Client: My target is a PAS domain S-box protein from an unclassified Caloramator: MIANMVLEKIIDKMQNAFAYHKVVYDDKNKPIDYEFIYVNNAFEELTGLKKQEVIGEKVTKIIPNIKESSLNWIEYYSKIAENESEGHIEQYFDIWDRWYKIDVFSPEKGYFATLFYDITDMKKQQNR

My starting design is a 63-residue minibinder: QEVSISLSFLSEEDLAEMMAMAREIAKIRREKKGEEGSEEEEEKELERLLFFAFMLLAPAAAQ

In silico complex, binder last:
Amino acid sequence: MIANMVLEKIIDKMQNAFAYHKVVYDDKNKPIDYEFIYVNNAFEELTGLKKQEVIGEKVTKIIPNIKESSLNWIEYYSKIAENESEGHIEQYFDIWDRWYKIDVFSPEKGYFATLFYDITDMKKQQNR
Amino acid sequence: QEVSISLSFLSEEDLAEMMAMAREIAKIRREKKGEEGSEEEEEKELERLLFFAFMLLAPAAAQ
């Protein structure tokens, strides 16, 4: 309990947005959703969604139309969680003129985390 | 009016889905509050919710 409180304080001081999830399975062990276990302060600042709005909630309740997505989001994240593997993507957002990197990794089977980095300065260094 | 967003790895179709998701979240939040914000506040909320939708879906789109 005390160790968990210390880790939460450290994660809340990070400038990177962090979210931690548990995959939800049906009675036949098919992944159908995921739940927000924890989000840090940077997540709240960047998304405008507060801890009390998301922690304990399933993603399909927060975004009901995600069920209609053509993207295989549940398959992607469930594979990461099942294999304790990782993935990443880098995205440019011209509205902010910033580059972001999203790391996805699984520290424990059935769970996954996402980390968000502002990598704009690194991208500027690469062009020099 | 379209928001001009240039993303290195996402198609226009994927961006449209993420915009639709952000608008749905914004609608749900306004319905729960029973309030209307100013145009500026609503734009900022939508931008942040779009960021949220990107964070959730961009890794899956990169496959």

How does it sit?

Consultant: All structures and binding outcomes here are computed, not measured. The binder's second helix lies along a largely hydrophobic surface that includes the target's Phe43, Trp73, Tyr76, Ile89 and Trp96. Its first helix follows the target from Ile63 to Ser70, and its N-terminal loop meets the target's Gln91, Phe93 and Asp94.

Client: What does P59Q do to predicted binding?

Consultant: It greatly impairs it. The binder's Pro59, in the second helix, nestles among the target's Tyr76, Ile89, Ile102 and Val104. The mutant has no reliable placement, perhaps because a polar amide suits that greasy pocket poorly.

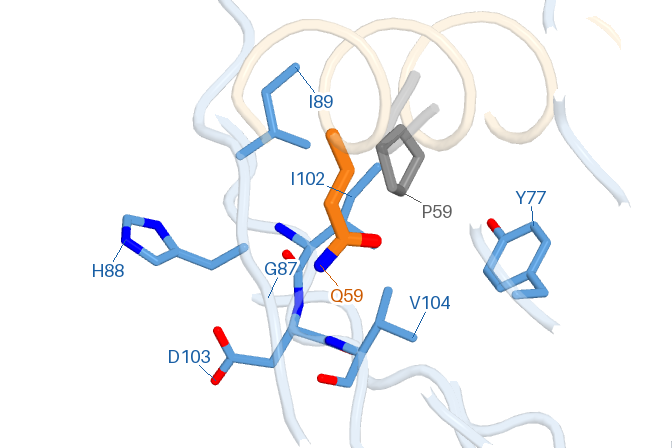
P59Q laid onto the earlier pose near the target's Ile89, Ile102 and Val104, with the old side chain gray, the new one orange and target residues blue. The close-ups each come from a single predicted structure, whose polar contacts are dashed; the text counts only contacts that most of the models share.

Client: In the model, do M18R and M21Q together tighten or loosen the complex?

Consultant: They loosen it greatly, leaving its geometry uncertain. In the first helix, Met18 only grazes the target's Leu71, while Met21 rests against its Ile63, Ile66 and Ser69. Losing Met21's hydrophobic contact is a plausible cause, but the edits cannot be separated.

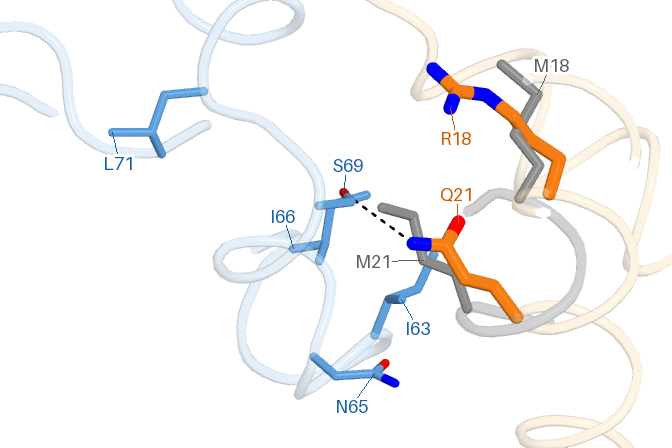
M18R and M21Q with the target's Ile63, Ile66, Ser69 and Leu71.

Client: Would the L57A mutant be predicted to bind less well than the best design so far?

Consultant: Yes, less well, and it has no dependable pose. The binder's Leu57 fills the space between the target's Ile66, Leu71 and Trp73, which alanine is probably too short to span.

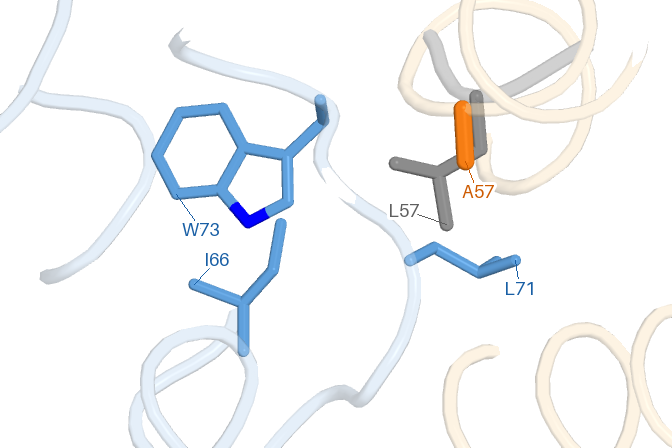
L57A with the target's Ile66, Leu71 and Trp73.

Client: Is weaker binding expected from E47L?

Consultant: Yes, much weaker binding is predicted. The binder's Glu47 lies against the target's Ile95 and Trp96, yet with leucine no convincing complex emerges. Those hydrophobic neighbors ought to welcome leucine, so the contacts don't explain this.

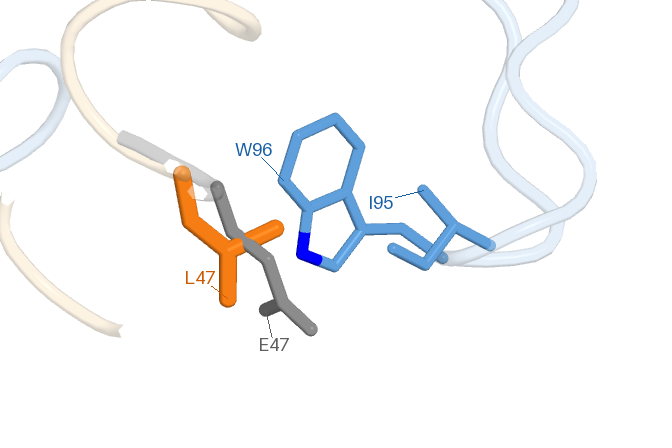
E47L laid onto the earlier pose beside the target's Ile95 and Trp96.

Client: How does P59I affect predicted binding?

Consultant: It impairs it severely, and the binder's position becomes uncertain. Isoleucine is hydrophobic, so polarity alone cannot account for both losses at this site. The pocket at the target's Tyr76, Ile89, Ile102 and Val104 may need proline's compact ring or the backbone shape it imposes.

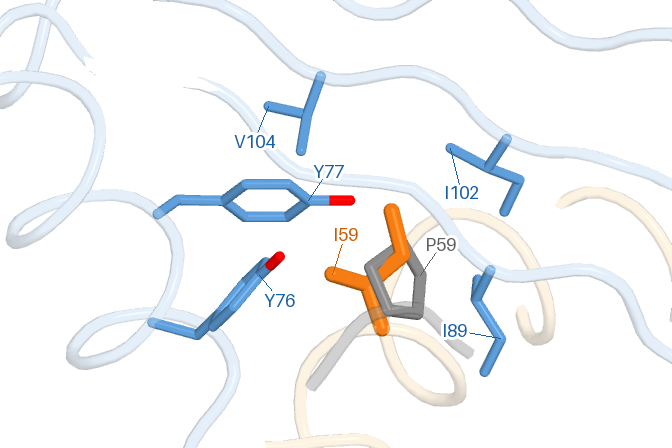
P59I with the target's Tyr76, Ile89, Ile102 and Val104.

Client: Does F51L tighten or loosen the modelled complex?

Consultant: It tightens it, giving a new best design so far. Leucine keeps phenylalanine's contacts with the target's Leu46, Trp96 and Tyr100. Elsewhere, the binder's Leu10 reaches the target's Phe93, and the backbone of its Met55 hydrogen-bonds to the target's Tyr77. The smaller side chain may let this design settle differently.

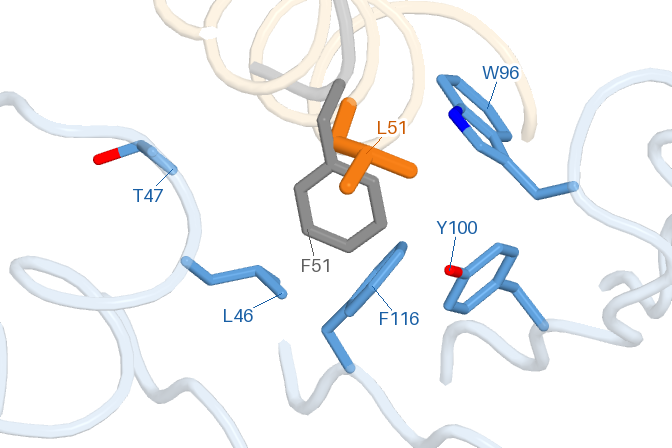
F51L with the target's Leu46, Trp96 and Tyr100.

Client: Would adding I28R weaken predicted binding?

Consultant: Yes, drastically. The first helix's Ile28 leans on the target's Pro64, and the arginine mutant finds no trustworthy pose. A long, charged side chain presumably covers the proline ring poorly.

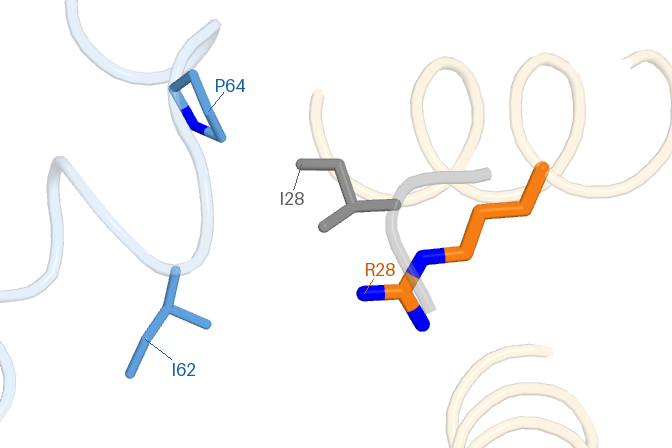
I28R laid onto the earlier pose near the target's Ile62 and Pro64.

Client: Is the mutant with D14V and A58G expected to bind less well than the best design so far?

Consultant: No, better binding is predicted, and both edits carry forward. The binder's Asp14 hardly reaches the target's Leu71, whereas valine makes a proper hydrophobic contact. Gly58 gives up most of alanine's contact with the target's Ile89. The binder's Arg48 gains a hydrogen bond to the target's Glu45 backbone, while its Leu10 leaves Phe93. Valine is an appealing explanation, but neither edit is tested alone.

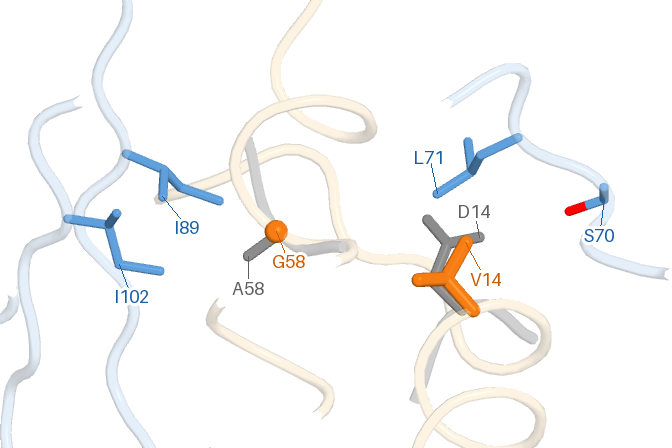
D14V and A58G with the target's Leu71 and Ile89.

Client: What does A61G do to predicted binding?

Consultant: It impairs it badly, with no credible pose. The binder's Ala61 touches the target's Leu71. Glycine removes that methyl group and may also destabilize the end of the second helix.

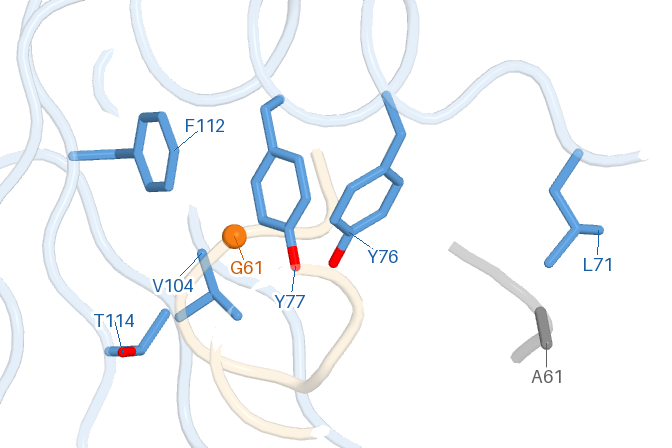
A61G laid onto the earlier pose near the target's Leu71, Tyr76 and Tyr77.

Client: Is the modelled complex tighter or looser with F52P?

Consultant: Far looser, with no settled arrangement. The binder's Phe52 sits among the target's Phe36, Phe43, Thr47, Leu49, Ile62 and Ile63. Proline probably both empties that pocket and disrupts the helix, since it lacks a backbone NH for helical hydrogen bonding.

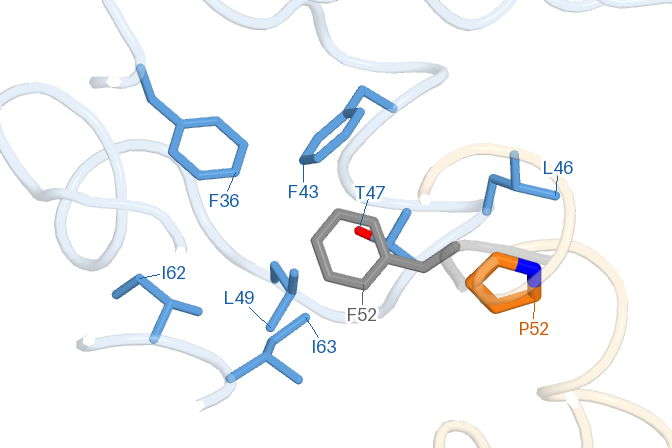
F52P with the target's Phe36, Phe43, Leu49, Ile62 and Ile63.

Client: Is the L50F mutant predicted to bind less well than the best design so far?

Consultant: No, it is predicted to bind better, and the edit stays. The binder's Leu50 touches the target's Trp96; phenylalanine keeps that contact and reaches Phe93 too. Its broad ring seems well matched to this aromatic patch.

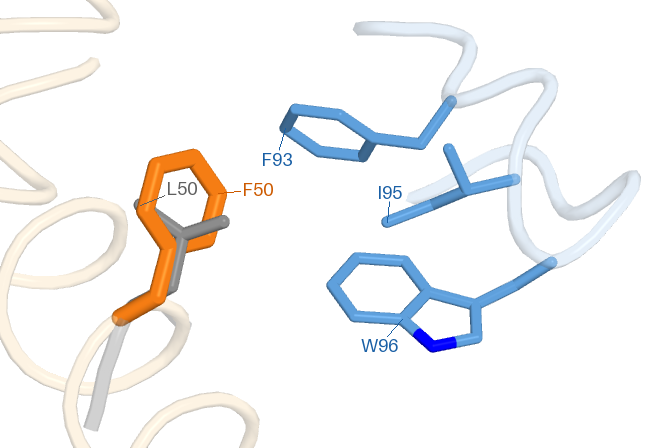
L50F with the target's Phe93, Ile95 and Trp96.

Client: Would weaker binding be expected on adding L56Q?

Consultant: No, stronger binding is predicted, making this the best design so far. The binder's Leu56 lies against the target's Tyr34. Glutamine hydrogen-bonds to that tyrosine, touches the target's Ile63 and retains the backbone hydrogen bond to Tyr77. Having a polar partner may outweigh two losses elsewhere: the binder's Pro59 leaves Ile89, and its Ala61 leaves Leu71.

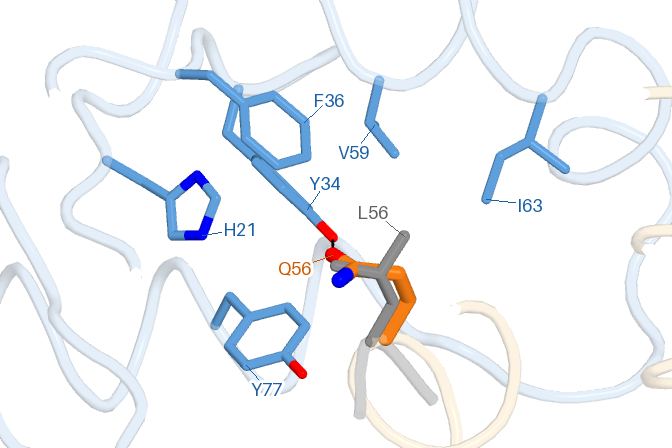
L56Q with the target's Tyr34, Ile63 and Tyr77.

Client: What does the reversal L51F do to predicted binding?

Consultant: It leaves it essentially unchanged, so Leu51 stays. Phenylalanine keeps the target's Leu46, Trp96 and Tyr100 and adds Phe116, while the binder's Glu47 hydrogen-bonds to Trp96 and its Leu10 meets Ile89. Leucine's earlier advantage apparently depends on the surrounding sequence.

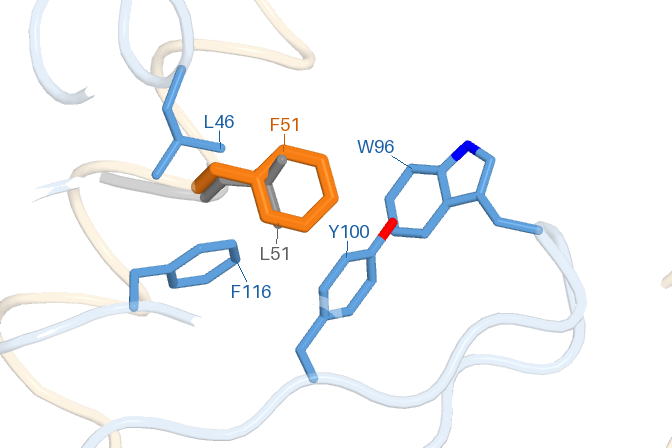
L51F with the target's Leu46, Trp96, Tyr100 and Phe116.

Client: Does K33R tighten or loosen the modelled complex?

Consultant: Neither, and it is not kept. At this first-helix position, neither positively charged residue makes lasting contact with the target. The binder's Ala61 regains the target's Leu71, without evident benefit.

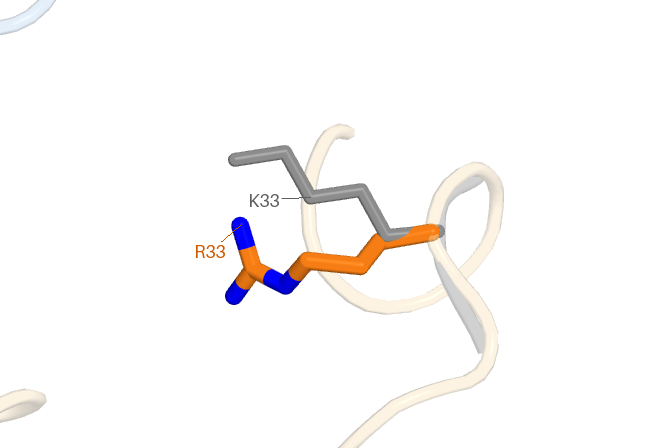
K33R, with no target residue close enough to draw.

Client: Would the L7A mutant have weaker predicted binding than the best design so far?

Consultant: No, about the same, and Leu7 remains. Alanine loses this loop residue's contact with the target's Phe93, and the binder's Gln56 leaves Ile63. Possibly in compensation, the binder's Leu10 backbone hydrogen-bonds to the target's Gln91, its Met55 reaches Ile102 and its Pro59 regains Ile89.

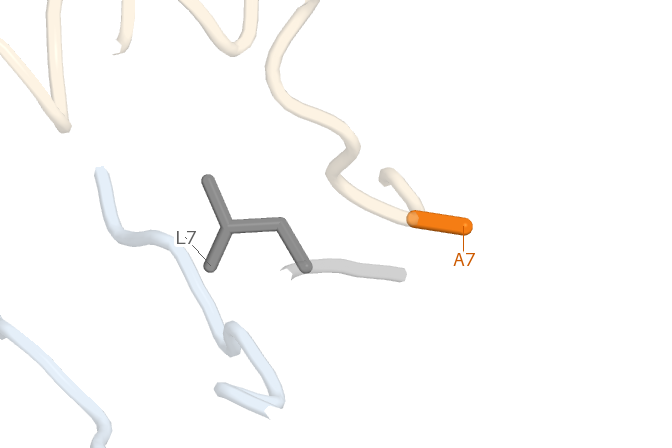
L7A, with the old binder laid onto the new pose and no target residue close enough to draw.

Client: Is weaker binding expected from F9I?

Consultant: No, comparable binding is predicted, so Phe9 stays. It rests on the target's Gln91, whereas isoleucine touches Ile89, and the binder's backbone at positions 9 and 10 hydrogen-bonds to Gln91. The loop seems able to lie against this strand in similarly favorable ways.

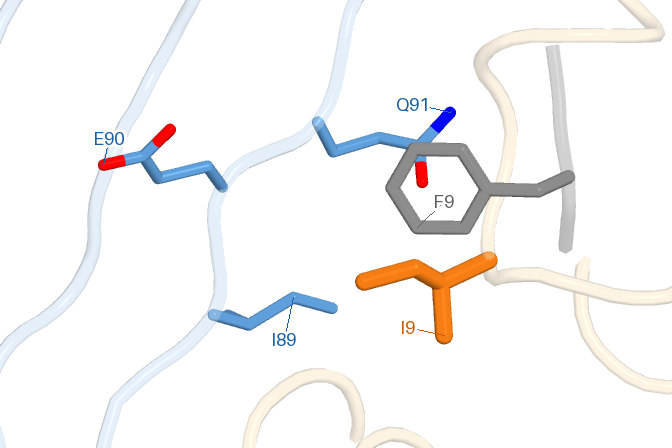
F9I with the target's Ile89, Glu90 and Gln91.

Client: How does L49F affect predicted binding?

Consultant: It makes little difference and is not adopted. Either side chain at binder position 49 meets the target's own Leu49, so the ring finds no new partner. Elsewhere, the binder's Ala61 regains the target's Leu71 while its Gln56 loses Ile63.

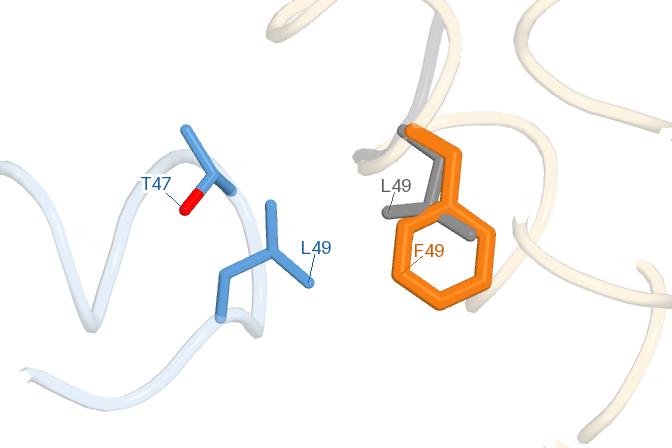
L49F with the target's Thr47 and Leu49.

Client: In the model, does R48H tighten or loosen the complex?

Consultant: Neither, so Arg48 stays. Both residues lie against the target's Leu46 and Thr47 and hydrogen-bond to its Glu45 backbone, suggesting that either donor serves. Histidine also bonds to the Leu46 backbone, and the binder's Pro59 regains Ile89 as its Gln56 loses Ile63, for no net gain.

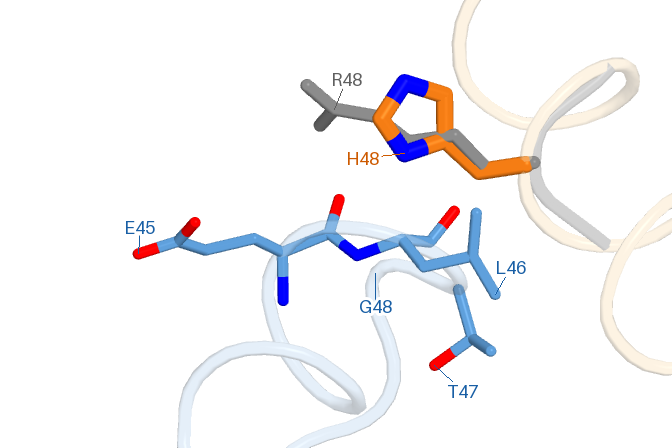
R48H with the target's Glu45, Leu46 and Thr47.

Client: Would the F54L mutant be expected to bind less well than the best design so far?

Consultant: No, about as well, and Phe54 is retained. Leucine keeps the target's Phe93, Ile102 and Phe116 but relinquishes Ile89 and Gln91. The binder's Leu10 picks up both, which may compensate. Its Leu15 also reaches Phe93, while its Glu17 rests less closely on Ser69.

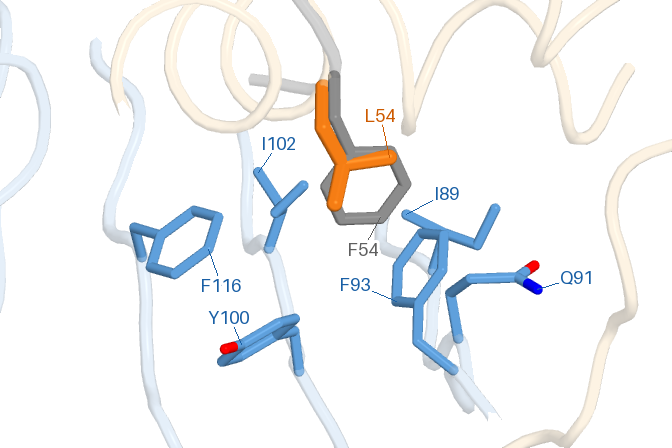
F54L with the target's Ile89, Gln91, Phe93, Ile102 and Phe116.

Client: Which design is best overall?

Consultant: The one carrying D14V, L50F, F51L, L56Q and A58G. It has a confidently modelled interface and is predicted to bind far better than the start.

Its sequence is: QEVSISLSFLSEEVLAEMMAMAREIAKIRREKKGEEGSEEEEEKELERLFLFAFMQLGPAAAQ

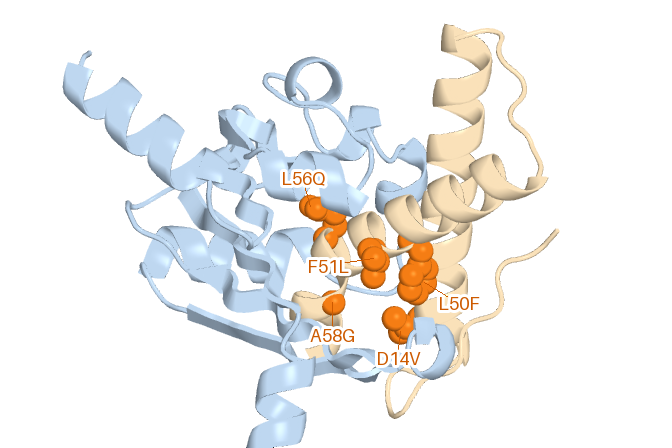
The whole final complex, with the target pale blue, the binder pale orange and side chains that differ from the start as orange spheres.

Client: What does this target want from a binder?

Consultant: The predictions favor a hydrophobic second helix, with Phe52 in the pocket by the target's Phe36 and Phe43, Leu57 against its Ile66, Leu71 and Trp73, and Pro59 by its Tyr76, Ile102 and Val104. They also favor an aromatic residue at binder position 50 for the target's Phe93 and Trp96, glutamine at 56 to hydrogen-bond with its Tyr34, and keeping Glu47 and Ala61.

On the first helix, they favor Ile28 against the target's Pro64. Met21 and the Val14–Gly58 combination also look worth keeping, though the evidence comes only from paired edits. In the final design, binder positions 7, 9, 33, 48, 49, 51 and 54 each tolerate the alternative tried.

They disfavor replacing Pro59, putting proline at 52, trimming Leu57 or Ala61, and placing leucine at 47, arginine at 28, or Arg18 together with Gln21. Overall, the predictions favor snug nonpolar contacts, with polar side chains where the target offers them a partner.